# Side-chain swaps in a nanobody against ribosomal protein mL53

Our starting design was a 125-residue nanobody, modelled against large ribosomal subunit protein mL53 from Aspidochirotida. Every structure and outcome you will hear about was computed, and none was measured.

Target sequence: MAKRAFEQVSLQFVKQIRLQFCPWEKSAKETRSFFSIIATNKVRETNPNCKFKTEVKHDGSTPQVLIEFDDGKKLLFKSEHLMCKEMVQKFTAIQQQKVAGAVNGGP

Starting nanobody: EVQLVESGGGLVEAGGSLRLSCVASGLTLGSTENAWFRQVPGQEREFVSHISAGPGRTYYADSVKGRFTISRDNAKNAMYLQMNELKPDDTAVYYCAAVRIGYDSYGPLQLNYFWGQGTQVTVSS

Co-folded model of the target and the binder:
Amino acid sequence: MAKRAFEQVSLQFVKQIRLQFCPWEKSAKETRSFFSIIATNKVRETNPNCKFKTEVKHDGSTPQVLIEFDDGKKLLFKSEHLMCKEMVQKFTAIQQQKVAGAVNGGP
Amino acid sequence: EVQLVESGGGLVEAGGSLRLSCVASGLTLGSTENAWFRQVPGQEREFVSHISAGPGRTYYADSVKGRFTISRDNAKNAMYLQMNELKPDDTAVYYCAAVRIGYDSYGPLQLNYFWGQGTQVTVSS
């Protein structure tokens, strides 16, 4: 089942990832799982300059992951109804599009 | 072993006041997110109030704002809920809760939840 780079999450071209969640809100489970996958040491080593920030909310608010790329574009997961797998797949697709764009750009 | 022990509940007339206490052992409350919940039999636990780790920012459910005050004494490893202007609708078992957010080699968010046994608050009309 292992595939090359597409089976591994990469943070290349990612400037910052911010998790916002309420610990008393049950719907935050999938968002926390996604954040844990992308915050492992192996994944962090793909871009040591990527900043990770966590904000703990206390008001029952819907969990969020905000991902800012080096080009200023942002990906927001409002994960009330998202599964961890869906978030990983969408993030990886967008990140790989940016890798493809960078390869096309130079000598 | 972690224990959270509530005290201070009782019977009080409408309009009265009570102060609940929660004392922790095996866990430093000031390093965790702390909350009070309440529960009426046959219903889910209802959020009442929260005090954050560190600086101690507070938050309240709309139904108790202006009447209840959460606080924490880190030296005693305790938190409190001052309940004023009590109403019959405040009748419930009150639980203190803490969540420790842990970071390890697998990721930044291991959540460990701890609950007390509860203390009964009864408000007579």

With each chain numbered sequentially, here is how it sat. The binder's A35, F37, H50, A97, V99 and Y113 gathered around W24, a tryptophan in a target loop. In CDR3, P108, L109 and L111 lay against target F21 and the helix carrying R32, F35 and S36. Binder E33 and I101 met target V56, and CDR2 reached target H58 and D59.

A script chose the swaps, building each candidate on the best design so far, the incumbent.

## Y113F

Let's begin in CDR3, where Y113 packed against target P23 and W24 and hydrogen-bonded to the P23 backbone. Computationally, the binder carrying Y113F compared unfavorably with the incumbent. It had no reliable pose to inspect. Phenylalanine lacks tyrosine's hydroxyl, so this particular design may have relied on that bond. The starting design stayed.

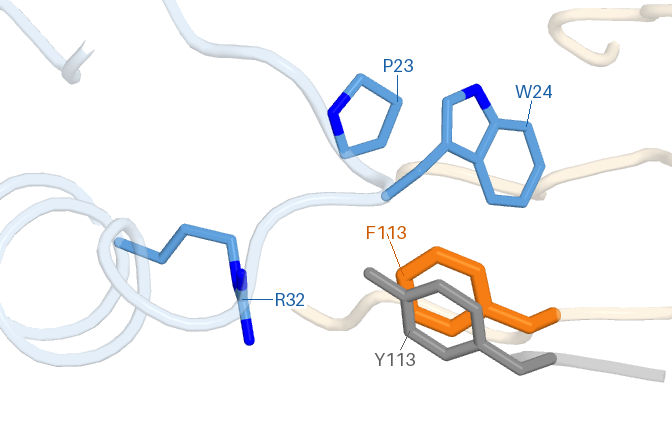
Y113F with target P23, W24 and R32; in the close-ups, the old side chain is gray, the new one orange and the target's residues blue. Here and below, any dashes link polar atoms that lie close in one sampled model; the text follows the consensus of the predictions, so the two can differ.

## A98K

A98, also in CDR3, only grazed target W24. For variant A98K, predicted affinity was lower than the incumbent's, and the swap was dropped. The model could not place this binder with confidence. A long, charged side chain may have been hard to accommodate here, but we had no contacts to confirm that.

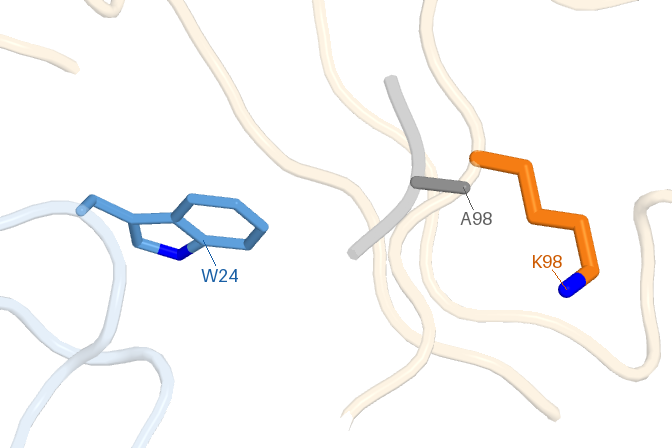
A98K with target W24.

## L109F

Further along CDR3, L109 rested on target F21, R32 and F35. The L109F form was predicted to grip the target more tightly, and it became the incumbent.

The ring packed against target F35, S36 and T54. Elsewhere, binder F47 gained target H58, while binder I101 left target V56. A broad, flat side chain probably filled the space between helix and strand better than leucine had.

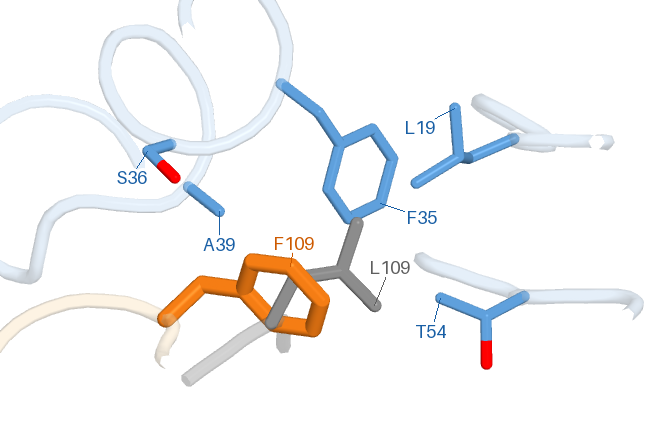
L109F with target L19, F35, S36, A39 and T54, the old binder laid onto the new pose.

## Y113F on the L109F background

Y113 still packed on target P23 and W24 and bonded to the P23 backbone. Computationally, the binder carrying Y113F now bound comparably to the incumbent, which kept its place.

F113 preserved the packing without the bond, and the backbone of binder G107 gained a hydrogen bond to target R44. Notice that the same swap had a different outcome. Perhaps F109 steadied the complex enough to make the hydroxyl dispensable.

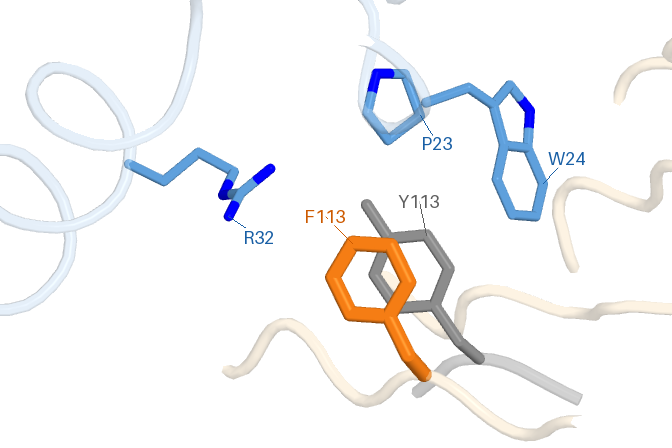
Y113F with target P23, W24 and R32.

## V99A and Y103F

Next came a pair in CDR3. V99 packed on target P23 and W24, while Y103 merely brushed target F35, R44 and F52. The variant with V99A and Y103F had higher predicted affinity and took over as incumbent.

A99 kept valine's partners. F103 settled against target F35, A39, R44, F52 and T54, and the bond from binder G107 to target R44 appeared. Shedding a hydroxyl may have let the ring enter this largely nonpolar patch, although we could not divide the credit between the swaps.

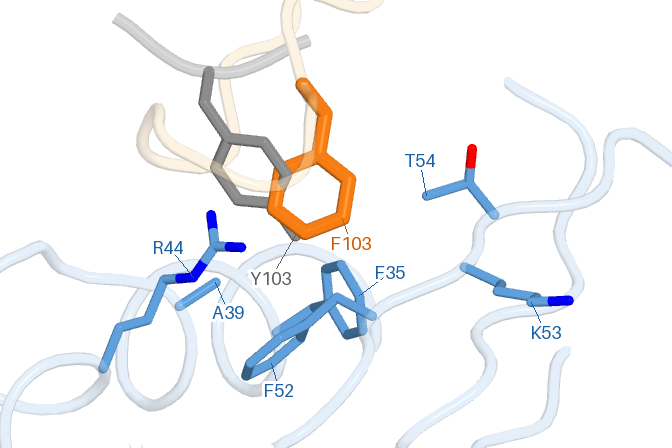
Y103F with target F35, A39, R44, F52, K53 and T54, the old binder laid onto the new pose.

## A35V

Over in CDR1, A35 packed against target W24. The A35V form was expected to grip less tightly than the incumbent, so alanine stayed.

Valine still touched W24, but look at its neighbors. Binder E33 lost target P23 and W24, and binder H50 lost its hydrogen bond to W24 while picking up target V56. The branched side chain probably nudged the tryptophan out of its seat.

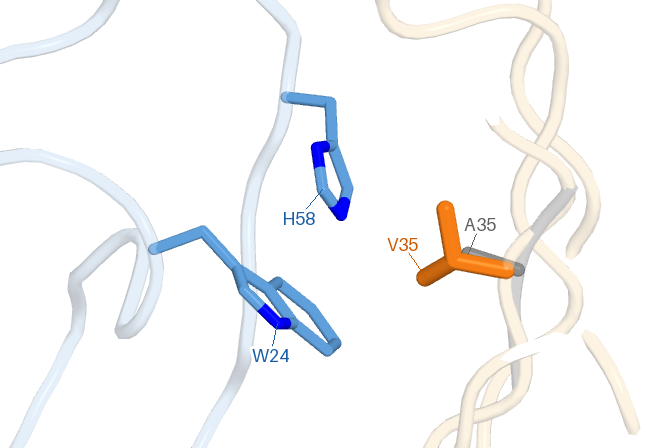
A35V with target W24 and H58, the old binder laid onto the new pose.

## P108N

Back in CDR3, P108 skimmed target A39, T40, N41 and R44. In the calculations, the binder carrying P108N compared favorably with the incumbent and replaced it.

N108 packed on target T40 and hydrogen-bonded to the N41 backbone. Binder Y106 also gained N41, though binder E33 lost target W24. Proline cannot donate a hydrogen bond and asparagine can, which plausibly suited this polar stretch.

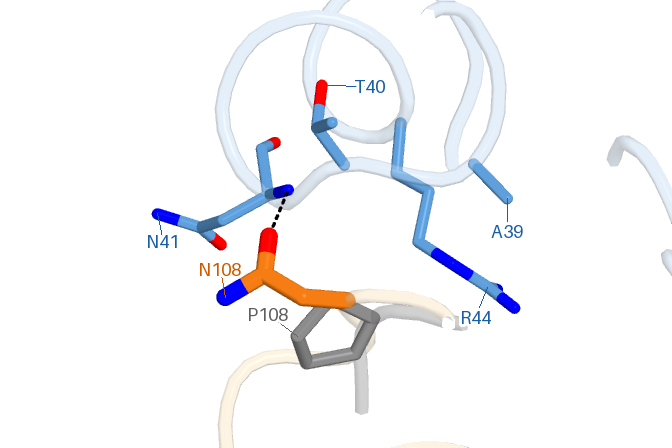
P108N with target A39, T40, N41 and R44.

## A35Y

The next candidate put tyrosine in place of A35, which lay against target W24. For A35Y, predicted affinity was far lower, and the incumbent stood. No dependable pose emerged. Given the valine result, the likely explanation was that the ring needed space the target's tryptophan occupied.

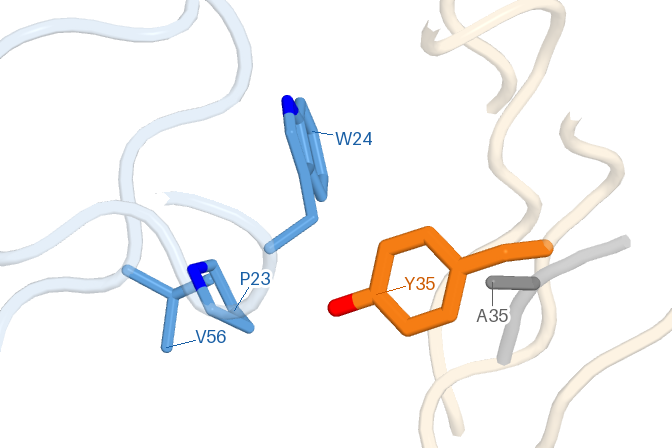
A35Y with target P23, W24 and V56.

## R57K, Q110K and Y113F

Neither R57 in CDR2 nor Q110 in CDR3 had a steady target contact. Y113 had its usual packing on target P23 and W24 and its bond to P23. The form with R57K, Q110K and Y113F was predicted to grip more tightly, and all three were carried forward.

Neither lysine found a lasting partner, F113 kept the packing without the bond, and binder E33 regained target W24. These contacts did not really explain the gain, and no single swap could claim it.

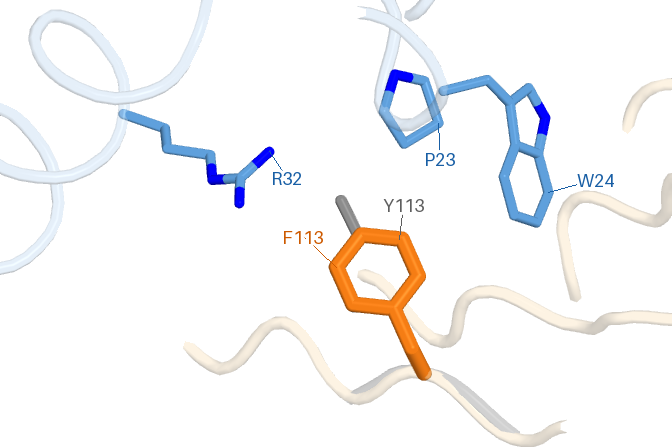
Y113F with target P23, W24 and R32.

## A35M

Now A35, still against target W24, became the flexible methionine. Computationally, the binder carrying A35M bound far less well than the incumbent and was set aside.

Methionine touched W24, but as with valine, binder E33 lost target P23 and W24, and binder H50 lost its bond to W24. New packing on target V56 and T54 did not compensate. Flexibility apparently could not make up for size.

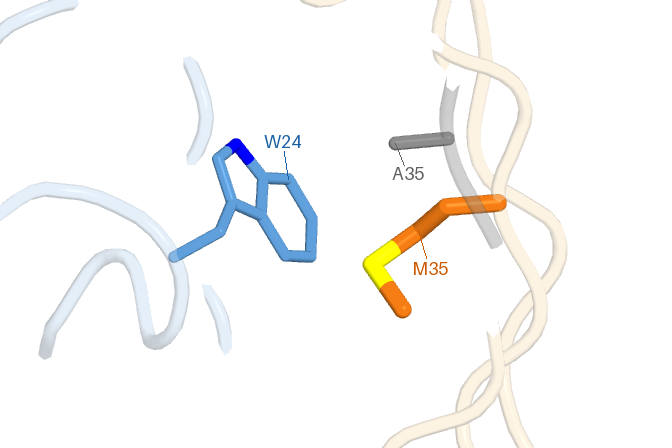
A35M with target W24.

## Y59S and G107N

Y59 in CDR2 packed on target H58, and G107 in CDR3 bonded through its backbone to target R44. The variant with Y59S and G107N had far lower predicted affinity, and neither swap was kept.

S59 hardly reached H58, while N107 kept the bond and added packing on R44. Binder W115 gained target W24, but binder H50 lost it, and binder E33 lost target P23. Losing the ring or losing glycine's backbone freedom could have been responsible.

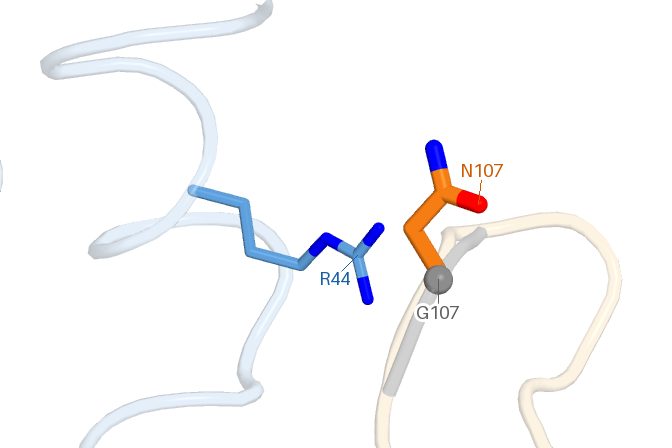
G107N with target R44.

## A35V and F103W

A35 lay against target W24, and F103 against target F35, F52 and T54. The form with A35V and F103W was predicted to grip far less tightly, leaving the incumbent in place.

W103 kept F35 and F52, traded T54 for A39 and R44, and bonded to the A39 backbone. V35 touched W24, but binder E33 again lost target P23 and W24, and binder E44 lost its salt bridge to target K26. Valine had already hurt by itself in an earlier design, so tryptophan's share remained uncertain.

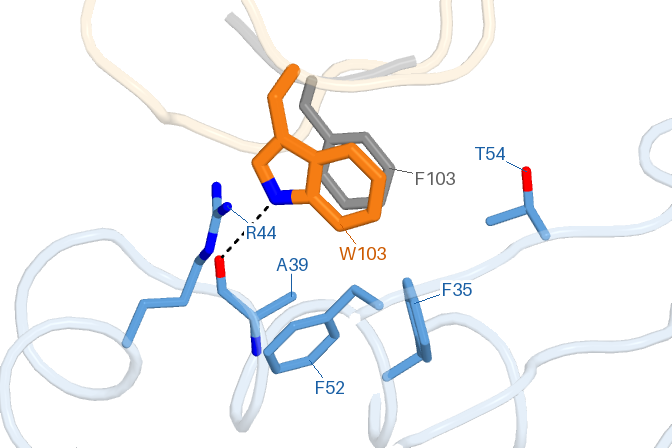
F103W with target F35, A39, R44, F52 and T54.

## F109M

By now, F109 packed on target L19, F35, S36 and T54 and shared a backbone hydrogen bond with target A39. In the model, the binder carrying F109M compared very unfavorably with the incumbent, so phenylalanine stayed.

Methionine reached target R32 but gave up T54 and the A39 bond. The binder's salt bridge to target K26 and its H50 bond to target W24 went too. As the leucine comparison had suggested, a rigid ring seemed to seat this loop better than an aliphatic chain.

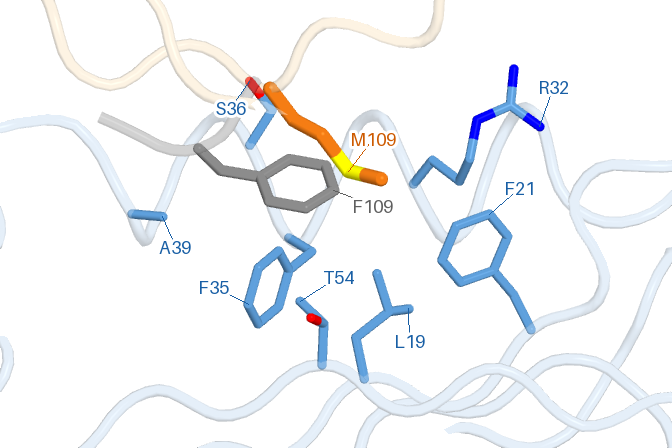
F109M with target L19, F21, R32, F35, S36, A39 and T54.

## A97W

A97, at the base of CDR3, packed on target W24. For variant A97W, computed affinity was far below the incumbent's, and it was discarded.

W97 met target P23 instead. Binder E33 and A35 both lost W24, which now touched binder F47. The bulky ring probably displaced the target's own tryptophan.

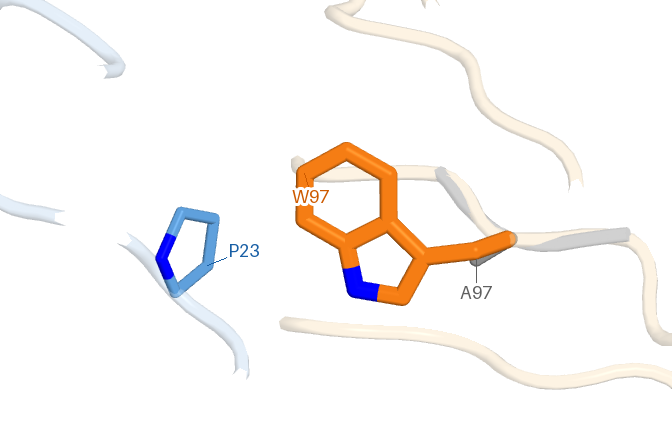
A97W with target P23, the old binder laid onto the new pose.

## Y106L and F109Y

In CDR3, Y106 packed on target N41, while F109 held target L19, F35, S36 and T54 and bonded to A39. The form with Y106L and F109Y was expected to grip far less tightly, and the incumbent remained.

L106 scarcely touched N41. Y109 kept F35 and the A39 bond and hydrogen-bonded to T54, but lost L19 and S36. Binder F103 also lost target F35. The hydroxyl may have shifted the ring, though the weakened N41 contact could have mattered too.

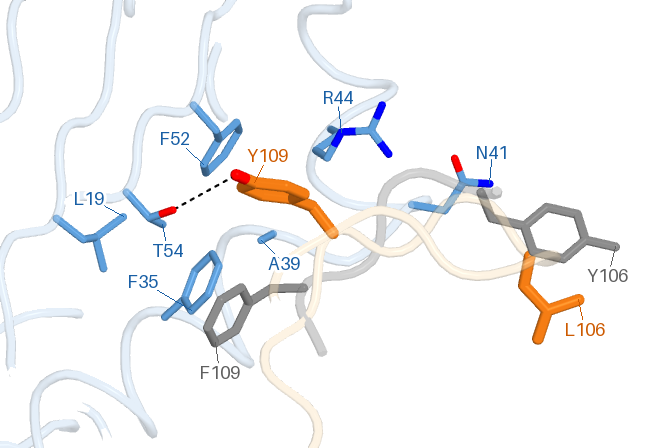
F109Y and Y106L with target L19, F35, A39, N41, R44, F52 and T54.

## I101V

I101 in CDR3 packed on target F21 and P23. Computationally, the binder carrying I101V bound comparably to the incumbent, which was retained. The shorter valine kept F21 and let go of P23, suggesting that this contact with P23 contributed little.

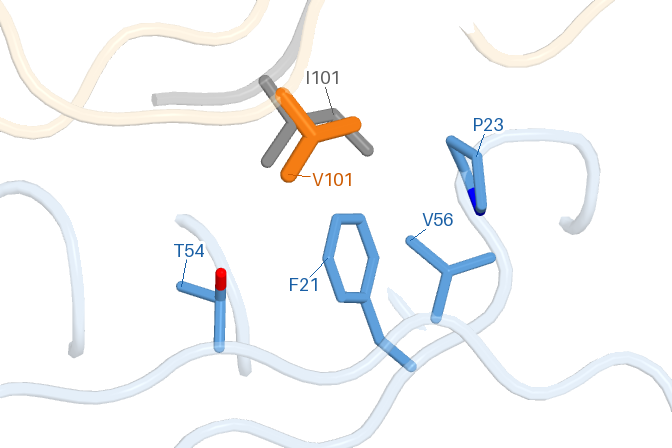
I101V with target F21, P23, T54 and V56.

## What this target wants

The best design overall carried R57K, V99A, Y103F, P108N, L109F, Q110K and Y113F. Its interface was confidently modelled, and its predicted binding was far better than the starting design's.

Final nanobody: EVQLVESGGGLVEAGGSLRLSCVASGLTLGSTENAWFRQVPGQEREFVSHISAGPGKTYYADSVKGRFTISRDNAKNAMYLQMNELKPDDTAVYYCAAARIGFDSYGNFKLNFFWGQGTQVTVSS

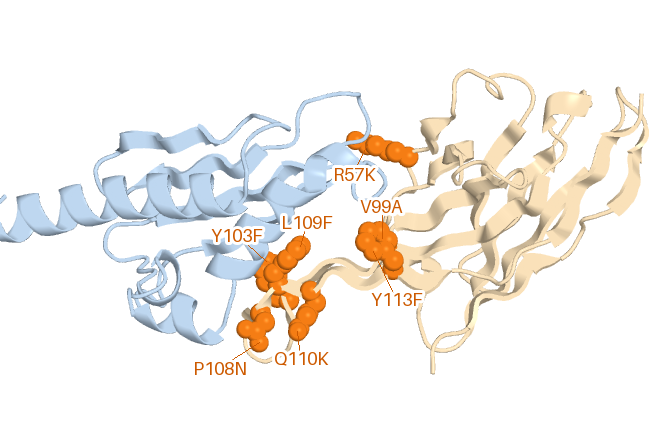
The final complex, with the target pale blue, the binder pale orange and side chains that differ from the start as orange spheres.

So what did the predictions favor? First, room for target W24, with alanines at binder positions 35, 97 and 99, framed by E33, F37, H50 and an aromatic ring at 113. That ring's hydroxyl appeared optional in later designs.

Second, they favored nonpolar rings around target F35 and T54. Phenylalanine at binder position 109 had the clearest support, while F103 arrived only as part of a pair.

Third, they favored asparagine at binder position 108, bonding to the target's N41 backbone, with Y106 and G107 alongside. The best design also kept binder Y59 on target H58 and binder E44 paired with target K26. Position 101 accepted isoleucine or valine.

The predictions argued against bulk at binder positions 35 and 97, lysine at 98 and methionine at 109. Several losing candidates gained contacts while disturbing those around target W24, so judge each swap by what happens to its neighbors as well.